# Mutating a minibinder against ribosomal protein bS6

The target was small ribosomal subunit protein bS6 from Atribacterota.

Target sequence: MNQYELGMVLRSTLNEEEVNQVVENVKSRITELGGECTETNVWGKRRLAHPINKQTEGIYVFLNFSLSPQSVKELVRTIQFIDSVLRHILVKDEKKKTAAKEKKPVETTEDTASPEPQPDGLEASDPESNDVQTPSE

Starting binder sequence: NMEARIARAMRAGREVVRENEGEPDRAALFRRIRRRLRRLGLSEQYAMFFYFQYFGENLVVDPPQ

This is the structural model for those sequences.
């Protein structure tokens, strides 16, 4: 069993339910192949620097999972048959162990009165790089 | 925040691509991008995001042994 991360770019026309259905389809296939999906992260809609099938936006979804290396090609083949997946990247994570299953994203809701999407267990406390890029000046 | 992390990933990723012009192996290039972004505290998702934005191609890294 190896640890993998899968990134997908989905059609931007999918609604939340449709995105979830694609994710569940991929997770089910991973399980059928004897693997286990340990984490899912949906970034949401993003502009594409390279239009794909005339789409100028795509929905980014990332999965972490364990899978036998011999099953990777079958998983990729499944993804290729999903019409709503415009692009995919599959990478082996050589440093990541299978501990993520017990690991909960402890995005403790900081009690900021207005819960900005502060990094939810991601270290995005960014002393240098908030939204300064466009300082409205 | 996420937008700032993306901007850093895009800048650093472009630097790696420029430093490695002529590298025909996309997987090797991706690993270098991943390494660079990791030193900046950016997860692998940002490396994958940069790759999609820059190349717009499918990729499988770590092919079968």

Nothing was measured experimentally; all structures and binding effects here are computational predictions.

## The first two helices and the loop before the strand

Trial 1 made N1Q and R5K at the binder's N-terminus, where neither residue had a steady target contact. Predicted binding remained comparable to that of the starting design, which stayed as the template, the best design so far. The new side chains also found no lasting partner.

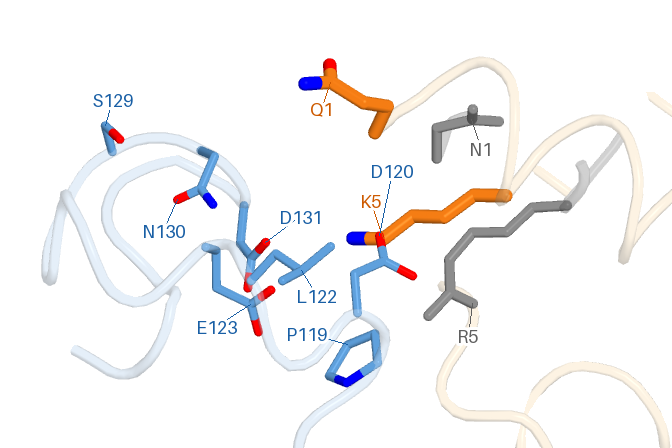
N1Q and R5K with target residues including D120, E123 and D131, showing old side chains in gray, new ones in orange and the target in blue. Dashes in these pictures mark polar contacts in a single prediction; the text goes by what most predictions agree on, which may be fewer bonds.

Trial 2 made R38H in helix 2, where the arginine lay against target K95. The mutant was expected to bind equally well and was not adopted. Histidine lost that contact, which suggested that the meeting of two positively charged side chains had contributed little.

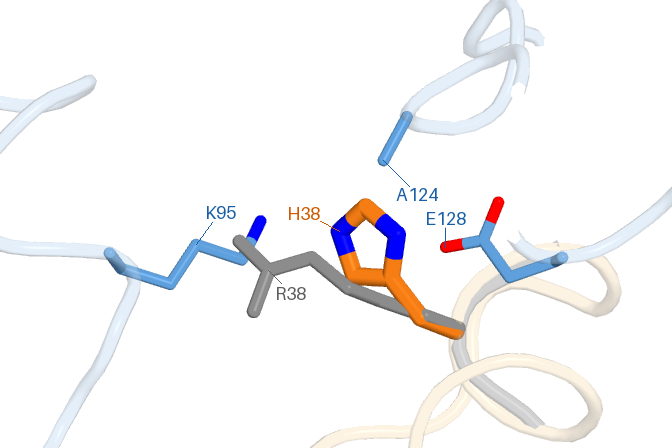
R38H with target K95, A124 and E128, the old binder laid onto the new pose.

Trial 3 made E57D in a loop that grazed target R87, H88 and I89. Computed affinity was retained, and the template stood. Aspartate kept both the charge and the glancing contacts, so side-chain length seemed unimportant here.

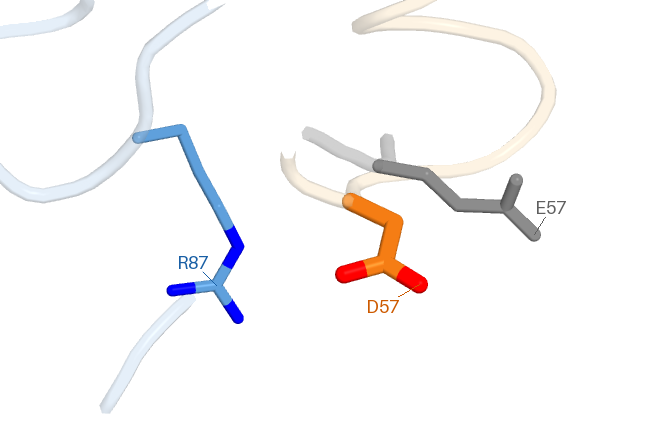
E57D beside target R87.

## The third helix and its surroundings

Trial 4 combined E44M, Y54K and N58H. In helix 3, E44 rested on target V91 near the like charges of E5 and D93, and the Y54 backbone hydrogen-bonded to target H50. Loop residue N58 lay against target R87 and H88. The design became a weaker binder in the prediction and was discarded. M44 removed the charge repulsion and H58 added a hydrogen bond to H88, but the bond to H50 disappeared. The binder also shifted, pulling helix 1 off target W43 and R46. These losses probably outweighed the local gains.

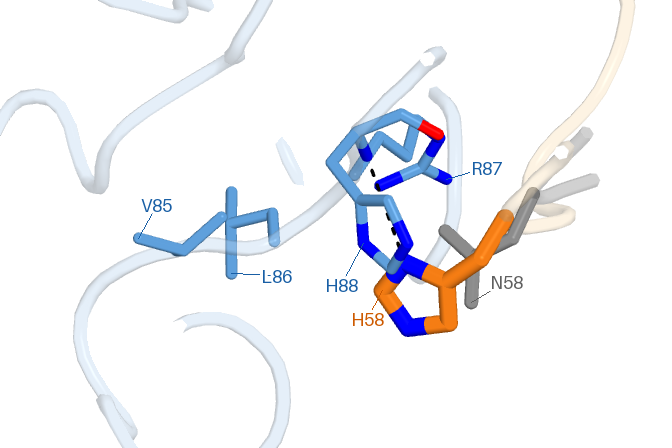
N58H with target L86, R87 and H88.

Trial 5 paired R38K with Q45E. R38 touched target K95, while Q45 hydrogen-bonded to target E5, N41 and W43 and pressed against F62. Modelled binding remained comparable, leaving the template unchanged. K38 had no steady contact. In a shifted pose, E45 lost the hydrogen bonds and brought its charge close to E5, yet still lay against W43 and F62. Packing may have mattered more here than hydrogen bonding.

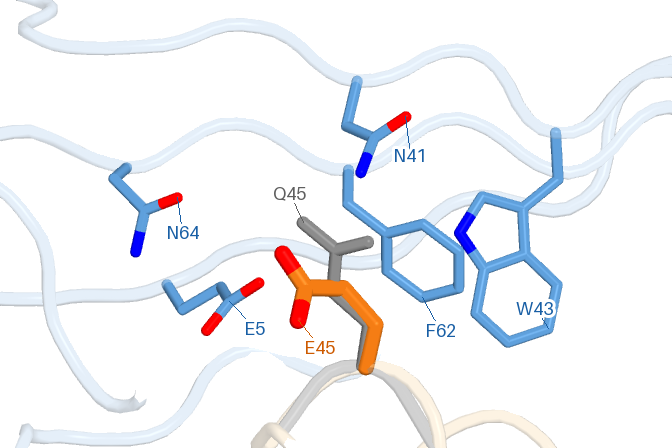
Q45E with target E5, N41, W43 and F62, the old binder laid onto the new pose.

Trial 6 introduced N1S, A7E and P63E, all at positions without steady target contacts. This binder was predicted to bind better and became the template. The new side chains remained free, but V61 in the binder's strand gained a backbone hydrogen bond with target K92, and binder D62 no longer sat near the like charge of target E94. Replacing proline may have let the strand pair further along the target, although no mutation was tested alone.

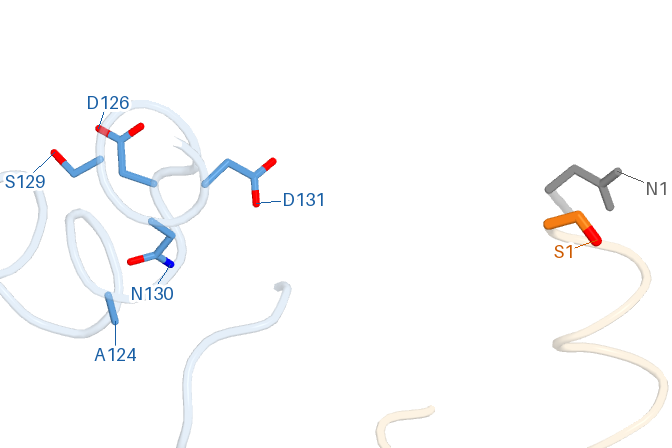
N1S with target A124, D126, S129, N130 and D131.

Trial 7 made M2D in helix 1 and F30M in helix 2, whose original side chains rested on target W43 and V91, respectively. Predicted affinity diminished, and both were dropped. D2 made no steady contact, and M30 only brushed target I89 and V91. Either loss of hydrophobic packing could have been responsible.

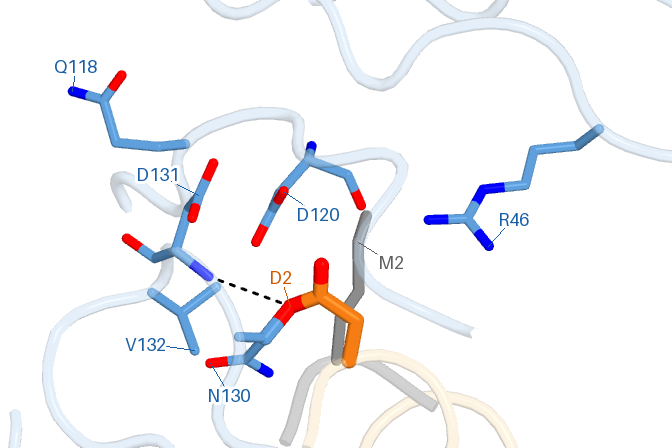
M2D with target R46, D120 and D131, the old binder laid onto the new pose.

Trial 8 combined M48F, Y54R and E57N. M48 in helix 3 nestled against target E5, L6, F62 and I89, whereas Y54 barely reached target H50 and E57 skimmed R87 to I89. The result was a much weaker binder in the model, so the template was kept. R54 and N57 stayed peripheral, while F48 additionally reached target G7 and V91. Binder I6 left W43, and binder R34 exchanged its hydrogen bond to the K92 backbone for a salt bridge with E5. A rigid ring may have fitted less well than flexible methionine, despite touching more of the target.

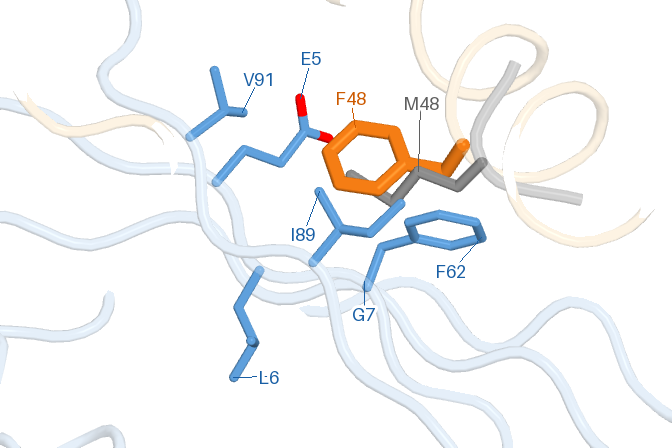
M48F among target E5, L6, G7, F62, I89 and V91.

Trial 9 made F49E and Q65E. F49 in helix 3 lay against target W43, R46 and Y60; the terminal Q65 had no steady partner. Predicted binding deteriorated sharply, and the pair was rejected. E65 remained free. E49 still touched W43 and Y60 but lost R46, and helix 1 again came away from W43 and R46. The likeliest cause was a carboxylate placed in an aromatic patch, where it would give up water without replacing the ring's packing.

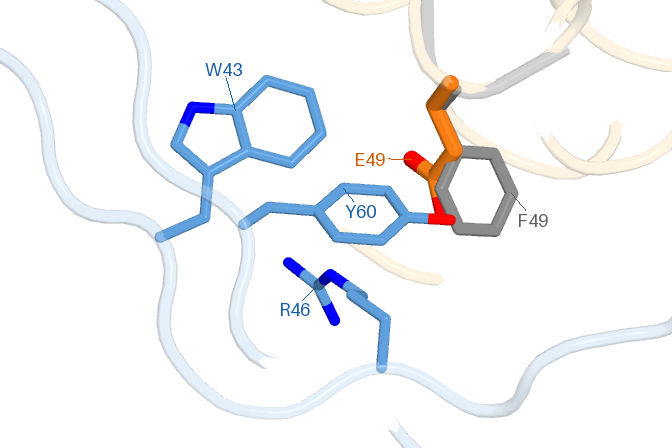
F49E with target W43, R46 and Y60, the old binder laid onto the new pose.

## The strand and the helical face beside it

Trial 10 made Y51F and D62L. Y51 in helix 3 rested on target I89, and D62, just past the strand, touched and hydrogen-bonded to target Y4. The mutant was expected to bind better and became the template. F51 kept the I89 contact without a hydroxyl, while L62 lightly touched target Y4, V72, L90 and K92. Binder F52 also gained contact with target M8. Both mutations made side chains less polar beside hydrophobic surfaces, a plausible benefit that could not be divided between them.

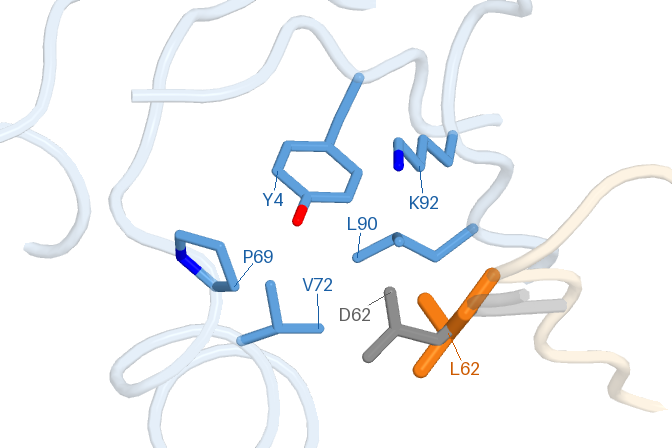
D62L with target Y4, V72, L90 and K92.

Trial 11 combined M2L, I6L and L62I. M2 and I6 both leaned on target W43, and L62 made the light contacts just described. Computed affinity fell, and the template stood. L6 kept W43 and I62 grazed the same residues as before, but L2 lost W43 and only brushed target R46. As in trial 7, methionine's reach may have been missed, though the other mutations could have contributed.

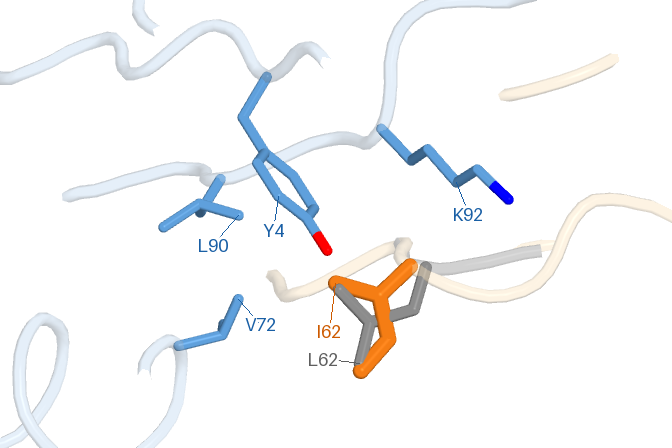
L62I with target Y4, V72, L90 and K92.

Trial 12 made Q53N alone in helix 3. The glutamine hydrogen-bonded to the backbone of target R47 and A49, and its own backbone bonded to target H50. The design became a tighter binder in the prediction and was carried forward. Asparagine gave up those bonds, settled against target L48 and hydrogen-bonded to Y60. The shorter amide apparently suited this spot beside the aromatic patch better.

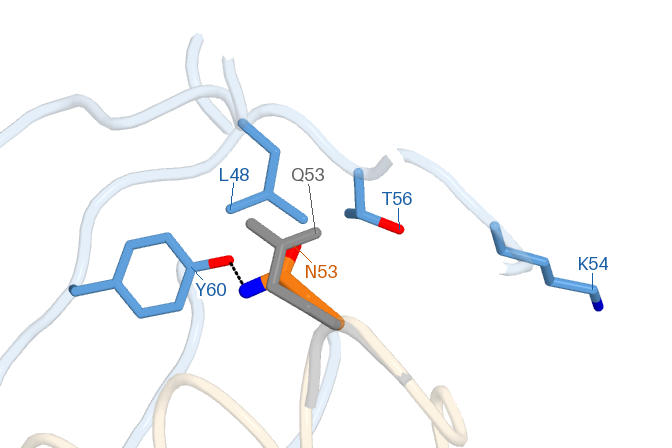
Q53N with target L48, K54, T56 and Y60, the old binder laid onto the new pose.

Trial 13 combined M48Y, V61N and P64K. M48 contacted target E5, F62, I89 and V91; V61 paired through its backbone with target L90 and K92 and rested on V91; P64 grazed target E94. Modelled binding deteriorated greatly, and none was kept. N61 preserved its contacts, and K64 had no steady one. Y48 hydrogen-bonded to E5 but lost V91, and binder I6 again left W43. The ring at 48 and the polar amide against V91 were both plausible culprits.

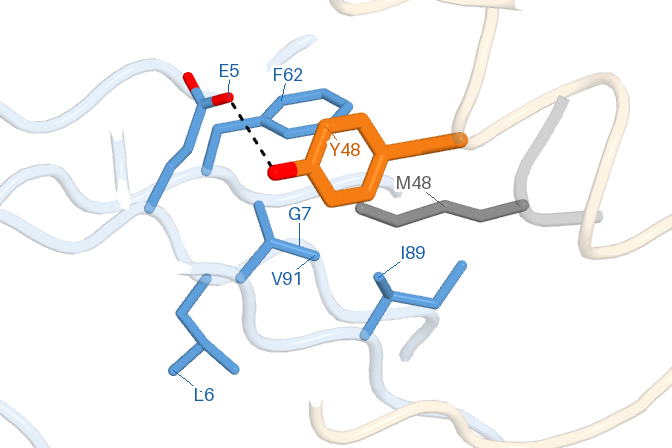
M48Y among target E5, G7, F62, I89 and V91.

Trial 14 made R38A, M48I and L59A. R38 now had no steady contact, and M48 occupied the same site as before. L59 rested on target I89, its backbone paired with H88 and L90. This binder was predicted to bind far worse and was discarded. A38 stayed free and I48 kept methionine's partners, but A59 lost its packing and backbone bonds. The pose shifted, with binder L62 now pairing with L90. Leucine had probably held the strand in register, although branching at 48 may also have hurt.

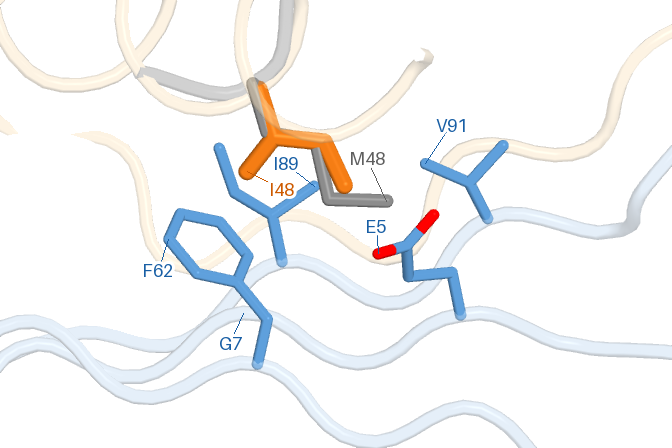
M48I with target E5, F62, I89 and V91, the old binder laid onto the new pose.

## The center and rim of the interface

Trial 15 made F52L in helix 3, where the ring lay across target G7, M8, V9, Y60, R87, H88 and I89. Predicted affinity was retained, and the template was unchanged. With a shift in pose, leucine reached all of these except M8. The site seemed to accept an aliphatic side chain as readily as an aromatic one.

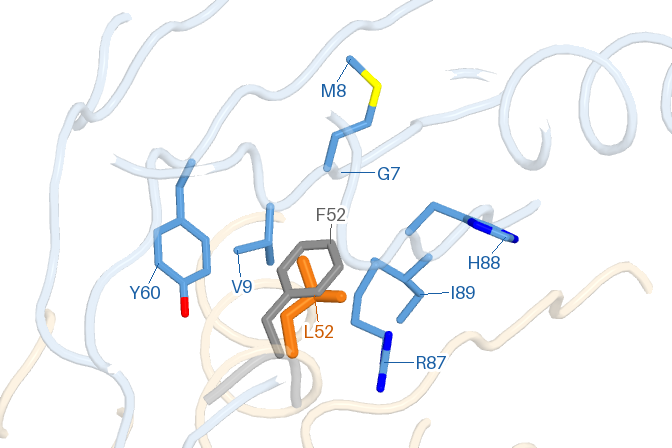
F52L with target G7, V9, Y60 and I89, the old binder laid onto the new pose.

Trial 16 made R14M at a helix 1 position with no steady target contact. The design was computed to be neither a tighter nor a weaker binder and was not adopted. Methionine also stayed clear of the target, consistent with a position outside the interface.

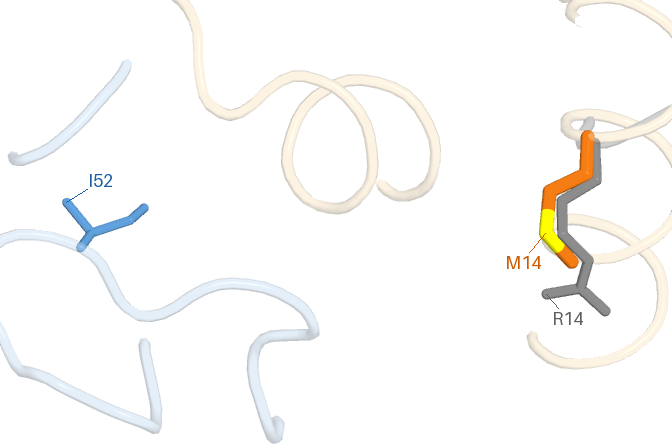
R14M with target I52.

Trial 17 combined E44N, Y54W and L62V. E44 still rested on target V91 near E5 and D93, Y54 had no steady contact, and L62 now lay against target Y4 and V72. Predicted binding deteriorated, so the template was kept. N44 hydrogen-bonded to E5, but it lost V91, and binder Q45 lost its own bond to E5. W54 only grazed target H50, and the shorter V62 barely reached V72 and K92. Lost packing may have outweighed the relief of charge repulsion.

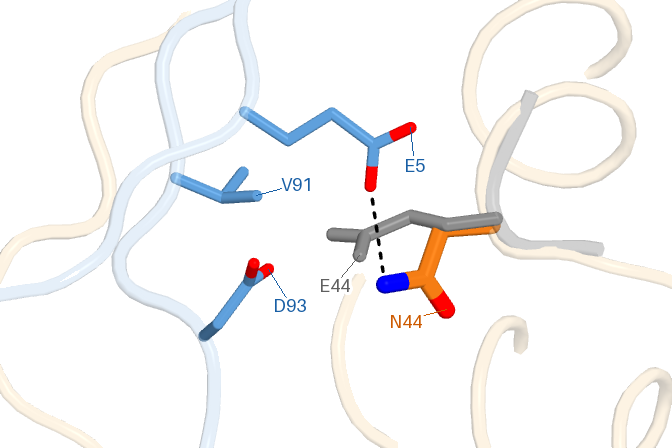
E44N with target E5, V91 and D93.

## What the target favors

The best design came from trial 12. It carried N1S, A7E, Y51F, Q53N, D62L and P63E, and was predicted to bind far better than the start, with a confidently modelled interface.

Final binder sequence: SMEARIERAMRAGREVVRENEGEPDRAALFRRIRRRLRRLGLSEQYAMFFFFNYFGENLVVLEPQ

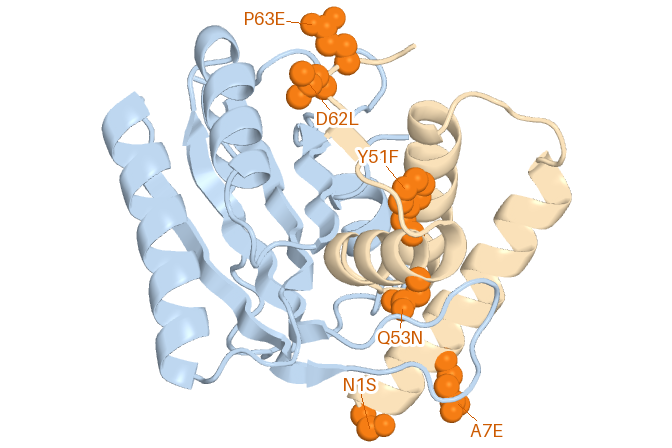
The final complex, with the target pale blue, the binder pale orange and side chains that differ from the start as orange spheres.

The predictions favor a hydrophobic face on binder helix 3. It has methionine at 48 against target F62, I89 and V91, phenylalanine at 49 against W43, R46 and Y60, and phenylalanine at 51 against I89. Position 52 accepts phenylalanine or leucine, and 53 prefers asparagine to glutamine beside target Y60. Helix 1 appears to support this face, with M2 and I6 on target W43 and E3 forming a salt bridge with R46.

The predictions also favor a strand paired with target H88, L90 and K92. Binder L59 and V61 supply hydrophobic packing, leucine at 62 reaches target Y4 and V72, and the strand's pairing was longer without proline at 63.

Changes best avoided include a negative charge at 49, rings or branching at 48, alanine at 59 and replacement of M2, although each was tested only alongside other mutations. Removing the like charge at 44 brought no predicted gain in the combinations tried, while binder positions 5, 14, 38 and 57 tolerated substitution with little effect.